User: The target is a KH domain-containing protein from Candidatus Aenigmatarchaeota archaeon.

Target sequence: MQTPICEVCLKSKILCNACQAKLNERTTTKDEIEIARYIYKLSEKMKSIKDVKIVKIINSNVLIIVTGRGDAAKLVGRSGSVVKKIAKKFKKPIRILEKASTFKDFVEELIFPTSVNGINTLYRNNEEILRIRIPAVQKNHLLIKPENFSEIISSFFNKKAELVFEL

Starting minibinder: NPGETPEERELRLKKEEAKEKLEAAFEINLSKILAMGGTALGNRLETALRSAAMDLFRKIDGAKNVAELERVLNQ

Backbone model:
Amino acid sequence: MQTPICEVCLKSKILCNACQAKLNERTTTKDEIEIARYIYKLSEKMKSIKDVKIVKIINSNVLIIVTGRGDAAKLVGRSGSVVKKIAKKFKKPIRILEKASTFKDFVEELIFPTSVNGINTLYRNNEEILRIRIPAVQKNHLLIKPENFSEIISSFFNKKAELVFEL
Amino acid sequence: NPGETPEERELRLKKEEAKEKLEAAFEINLSKILAMGGTALGNRLETALRSAAMDLFRKIDGAKNVAELERVLNQ
């Protein structure tokens, strides 16, 4: 299993100097480490997830786990058996996604089954902001709360983003 | 553990004990280093402590039998 921290650090309560540096630089978080360690522990008992690549974990109002291509189904497990264990452990809804090749594809996967009307770039206070336009009728179908969306996008793309609901 | 021989069980349990002792010793020494207030000396000592702890952890985890594990622990 591959994660943002090395395998030895997954097995121990100690971080190596490289993984500790990632934590200090905020390239990883205590939450990401804790969740990655739990999933690693599951992989010792569940063959289906032994080879999963975990690219990123974000603990928001929803627990978001981004996997390598072809690995999301392995982390869901048969009849959701794996994802249900993770959700029960952390007492949160979970969204498991595969790493996407484009920003638009990632956003559409993140907000599924909702789709975007479009994405616009704005400049505000000398900062680039991505406006993601969504049909207003689909607002109540979003799993991820609009106020948490900017945090999630900035974690993956180092960009500011906002949701706009269009009538 | 099902399918585990008595020898495999002994090795696993000894590894778990050794890892727990290592982790406890690491926390004690880290606490002493952090009490130095983030000085350049303290930062170097923390780096050295992490390197040594992880090297020992790898050797404990990688031991193939009890004799190898005991040799690692007596170094």

Advisor: Every structure and every change in binding here is a prediction, not a measurement.

User: Could you say whether the binder edit Met54 to Pro is favourable for binding?

Advisor: No, it is predicted to be unfavourable. Met54, on the binder's second helix, rests against the target's Val8, Ile14 and Cys16. With proline, no reliable bound arrangement emerges. Proline probably both removes that hydrophobic contact and disturbs the helix, since it lacks a backbone NH for hydrogen bonding. The starting design remains the template.

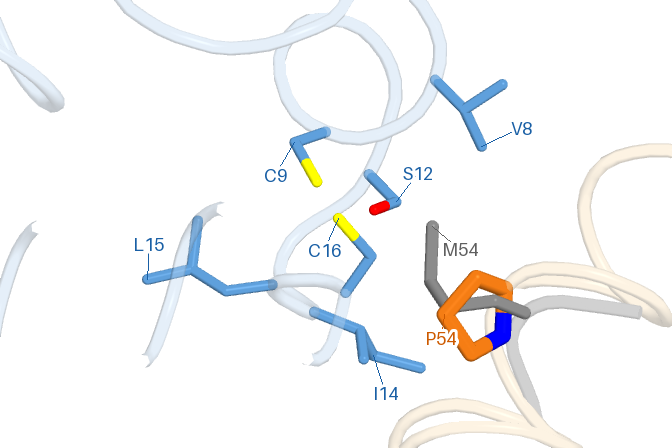
Met54 to Pro, overlaid on the earlier pose near target Val8, Ile14 and Cys16, with the old side chain gray, the new one orange and target residues blue. Dashes in these pictures mark polar contacts in a single prediction; the text follows the consensus of the predictions, so the two can differ.

User: Is binding better after Arg58 to Gln, or not?

Advisor: Better, yes, by prediction. Both side chains touch the target's Val8 from the second helix, and the binder's Met54 now also reaches target Cys9. A neutral residue may sit more comfortably than a charged one beside a hydrophobic valine. This mutant becomes the template.

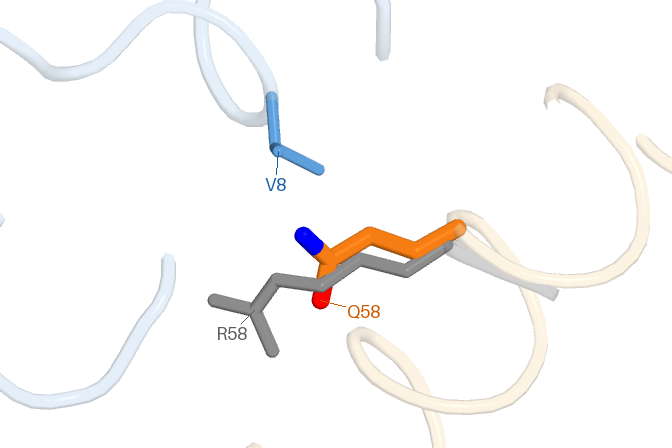
Arg58 to Gln beside target Val8.

User: Is the Arg50 to Tyr mutant an improvement or a regression over the template?

Advisor: A large predicted regression. Arg50, also on the second helix, hydrogen bonds to the target's Gln20 and Leu15 backbone, and lies against Asn17 and Gln20. The tyrosine mutant has no dependable docking position. A rigid ring presumably cannot replace arginine's flexible reach and multiple hydrogen bond donors. Arg50 stays.

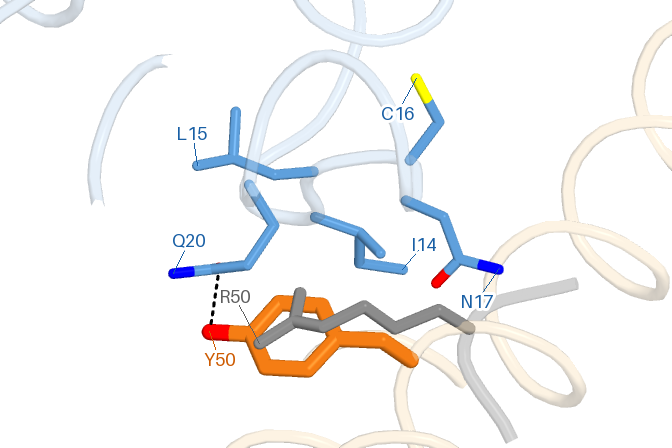
Arg50 to Tyr near target Leu15, Asn17 and Gln20.

User: Would Gln58 to Met be a step backward for this binder?

Advisor: No, it is expected to be a step forward. The partner is still the target's Val8, so the gain probably reflects a better chemical match. From arginine to glutamine to methionine, each less polar side chain does better here. Met58 joins the template.

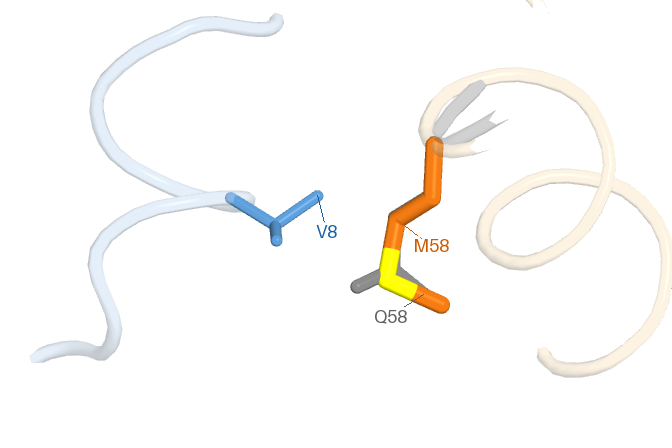
Gln58 to Met beside target Val8.

User: How would Phe26 to Trp with Glu46 to Leu change the interaction?

Advisor: They are predicted to weaken it greatly. Position 26, on the first helix, contacts the target's Ile14 with either ring. Glu46, on the second, grazes target Asn17 and Gln20, whereas leucine makes no lasting contact. The binder's Glu23 loses Ile14, while its Met54 picks up target Leu15. The bigger ring may crowd the site, but the edits cannot be judged separately. Neither is kept.

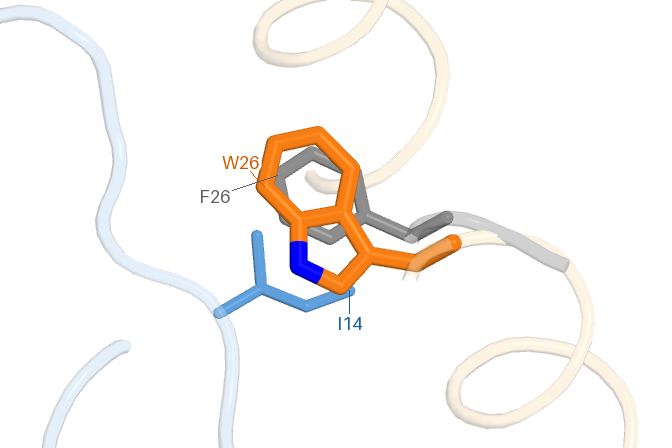
Phe26 to Trp beside target Ile14.

User: Is Thr47 to Asp a favourable change?

Advisor: No, it is modelled as strongly unfavourable. Both residues lie against the target's Asn17 and hydrogen bond to it through their own backbone on the second helix. The binder's Met54 slips off target Cys9, but the contacts hardly explain so large a drop. Placing a charge at the interface may be costly. Thr47 stays.

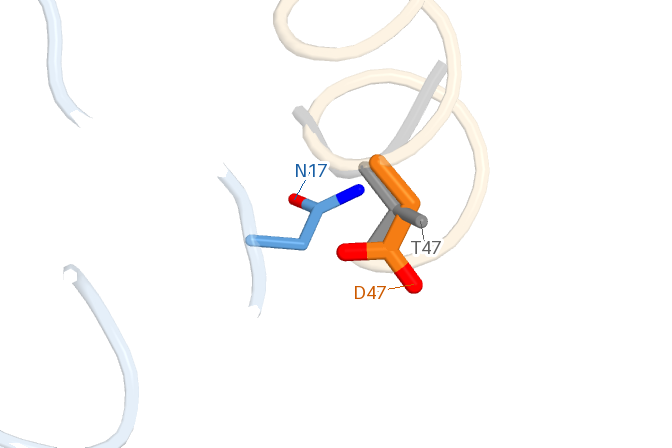
Thr47 to Asp beside target Asn17.

User: Is binding better after Arg50 to Ser with Phe57 to Trp?

Advisor: No, it is predicted to be far worse. Serine only brushes the target's Leu15 and Asn17, giving up arginine's hydrogen bonds. On the same helix, Trp57 keeps phenylalanine's contacts with target Val8, Lys11 and Ser12 and adds Ile14, while the binder's Met54 loses Cys9. Given the tyrosine result, losing Arg50 is a plausible cause, though tryptophan may contribute. Both edits are dropped.

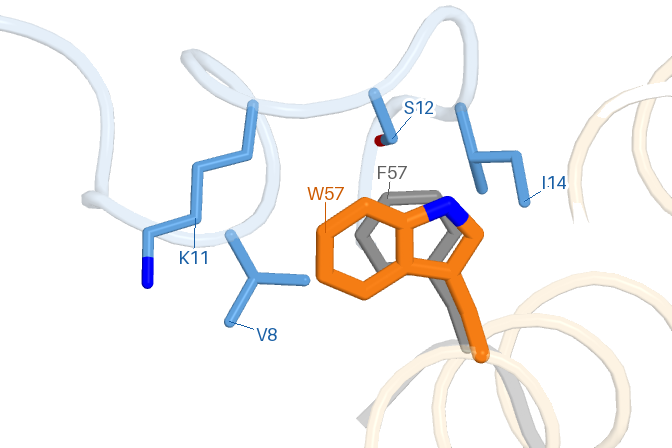
Phe57 to Trp among target Val8, Lys11, Ser12 and Ile14.

User: Is Glu23 to Asp with Phe57 to Tyr an improvement or a regression?

Advisor: A regression, in the predictions. Glu23, on the first helix, hydrogen bonds to the target's Lys13 backbone and touches Lys13 and Ile14. The shorter aspartate merely touches Lys13. Tyr57 keeps the ring's contacts and adds a hydrogen bond to the target's Lys11 backbone, while the binder's Met54 loses Cys9. Lost reach at position 23 may outweigh the new bond, but neither edit is isolated. The template stands.

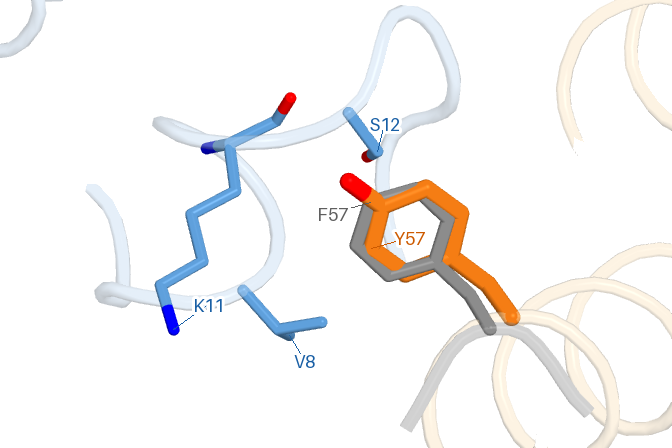
Phe57 to Tyr beside target Val8, Lys11 and Ser12.

User: Would Met54 to Glu with Phe57 to Leu be a step backward?

Advisor: Yes, predicted binding worsens sharply, and no trustworthy complex forms. In the template, these two residues cover the target's Val8, Cys9, Lys11, Ser12, Ile14 and Cys16. Glutamate brings charge to a largely hydrophobic patch and leucine offers less surface than a ring, so either could be responsible. Neither is carried forward.

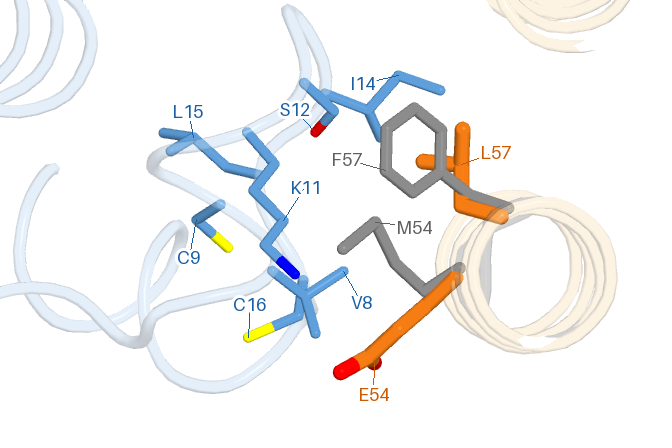
Met54 to Glu and Phe57 to Leu, overlaid on the earlier pose near target Val8, Lys11, Ile14 and Cys16.

User: How would Leu22 to Ile with Phe57 to Asp change the interaction?

Advisor: They are expected to weaken it substantially. Position 22, on the first helix, only skims the target's Ile14 either way. Asp57 trades the ring's broad contact for a hydrogen bond to target Ser12. The binder's Glu23 forms a salt bridge with Lys13 but loses its bond to that residue's backbone and its contact with Ile14, and Met54 shifts from Cys9 to Leu15. Losing the ring seems the likelier cause. The template is unchanged.

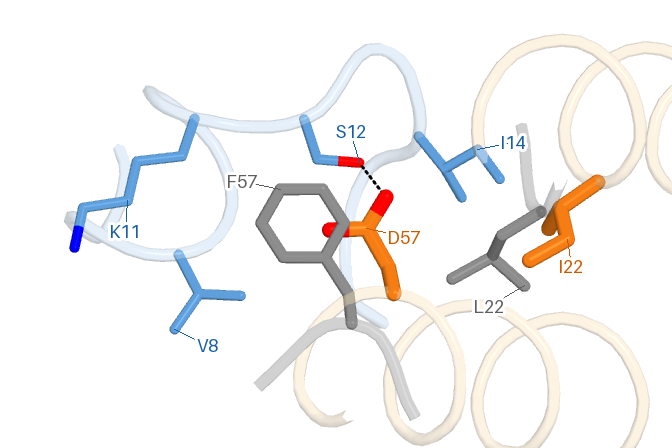
Phe57 to Asp and Leu22 to Ile near target Val8, Lys11, Ser12 and Ile14.

User: Could you say whether Phe26 to Tyr with Glu46 to Phe is favourable?

Advisor: No, the pair is predicted to be very unfavourable. Tyr26 still meets the target's Ile14, Phe46 loses glutamate's light touch on target Asn17 and Gln20, and the binder's Met54 exchanges Cys9 for Leu15. Both mutants at these positions enlarge the ring and make position 46 hydrophobic, so the cause remains unresolved. Phe26 and Glu46 stay.

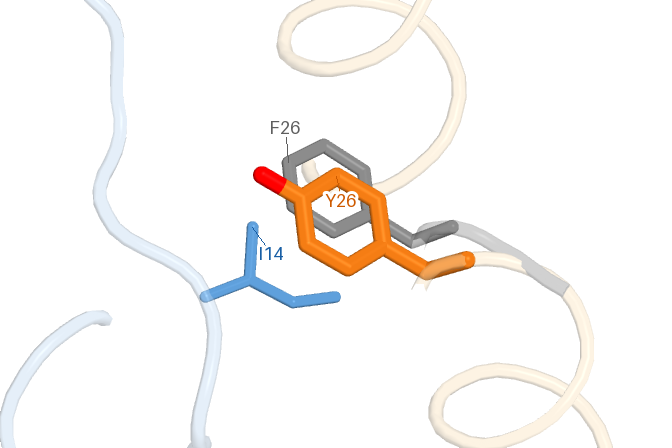
Phe26 to Tyr beside target Ile14.

User: Is binding better after Glu23 to Met, or not?

Advisor: It is not; the computed binding is far worse. Methionine still touches the target's Lys13 and Ile14 but loses the hydrogen bond to the Lys13 backbone, and the binder's Met54 lets go of Cys9. Aspartate misses that bond too, suggesting that this position needs both glutamate's length and its carboxylate. Glu23 is retained.

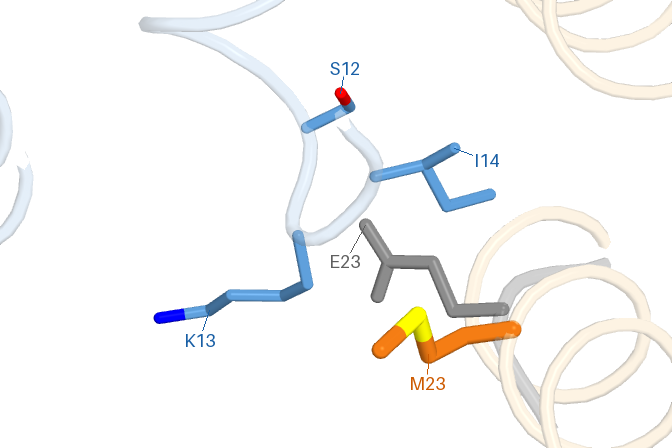
Glu23 to Met near target Ser12, Lys13 and Ile14.

User: Is Ala40 to Ser with Val72 to Ile an improvement or a regression?

Advisor: A predicted improvement. Neither position 40, on the second helix, nor position 72, on the third, contacts the target steadily before or after. The binder's Met54 adds target Leu15, but it does so in some weaker mutants too, so the contacts do not explain the gain. A subtle adjustment of the binder's fold is possible. Both edits enter the template.

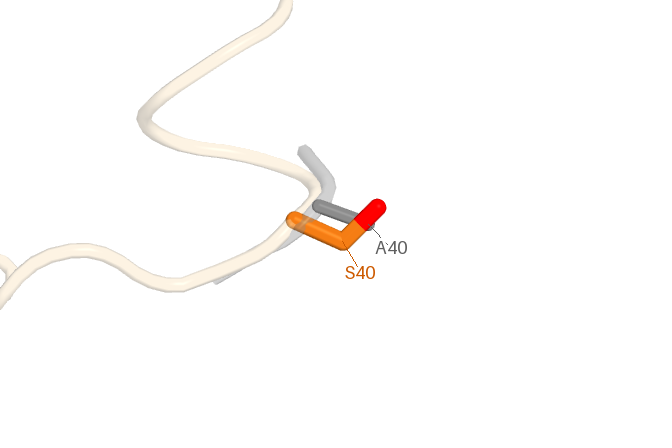
Ala40 to Ser, with no target residue close enough to be drawn.

User: Would Leu22 to Lys with Ser51 to Thr be a step backward?

Advisor: Yes, and a big one by prediction. Lys22 loses leucine's faint contact with the target's Ile14. Thr51, on the second helix, keeps serine's hydrogen bond to target Asn17. However, the binder's Phe57 leaves Val8 and Lys11 for Ile14, and Met54 loses Cys9. Either edit might be nudging the helix out of position, and both are discarded.

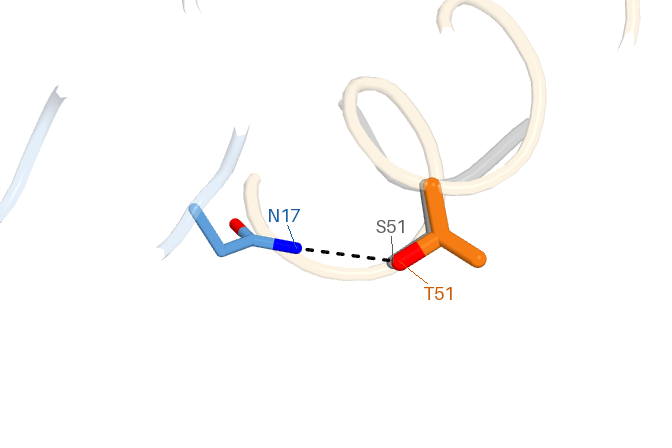
Ser51 to Thr beside target Asn17.

User: How would Ser51 to Tyr with Met54 to Ile change the interaction?

Advisor: Predicted binding stays about the same. Tyr51 loses the hydrogen bond to the target's Asn17 and only grazes it. Ile54 keeps target Val8, Ile14, Leu15 and Cys16 but not Cys9, and the binder's Ala53 gains Ile14. Another hydrophobic residue thus seems tolerable at position 54, although the edits could be offsetting each other. The template stays as it is.

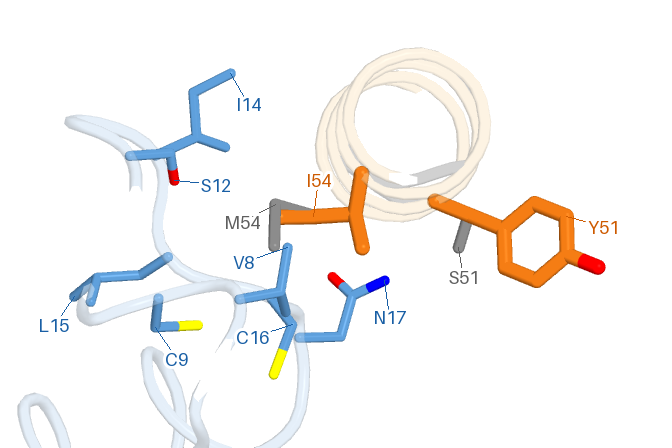
Met54 to Ile and Ser51 to Tyr near target Val8, Ile14, Cys16 and Asn17.

User: Which design is best overall?

Advisor: The template carrying Ala40 to Ser, Arg58 to Met and Val72 to Ile. It is predicted to bind far better than the starting design, with a confidently modelled interface.

Final sequence: NPGETPEERELRLKKEEAKEKLEAAFEINLSKILAMGGTSLGNRLETALRSAAMDLFMKIDGAKNVAELERILNQ

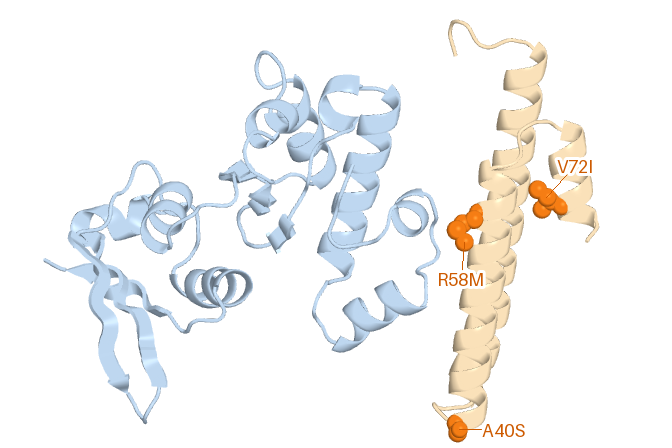
The final complex, with the target pale blue, the binder pale orange and side chains that differ from the start as orange spheres.

User: What does this target want from a binder?

Advisor: The predictions favour hydrophobic cover over the target's Val8, Cys9 and Ile14 to Cys16. On the binder, that means methionine or possibly isoleucine at 54, methionine at 58, and phenylalanine at 26 and 57, though those rings are only ever changed alongside other edits.

Around this patch, they favour polar groups with the right reach: Glu23 to the target's Lys13 backbone, and Arg50 to its Leu15 backbone and Gln20. Thr47 and Ser51 hydrogen bond to target Asn17, though serine's bond may be dispensable. The binder's Asp61 forms a salt bridge with target Lys11, but its importance is untested.

The predictions argue against proline at 54, aspartate at 47, replacing Glu23 or Arg50, and probably any charge at 54, 57 or 58.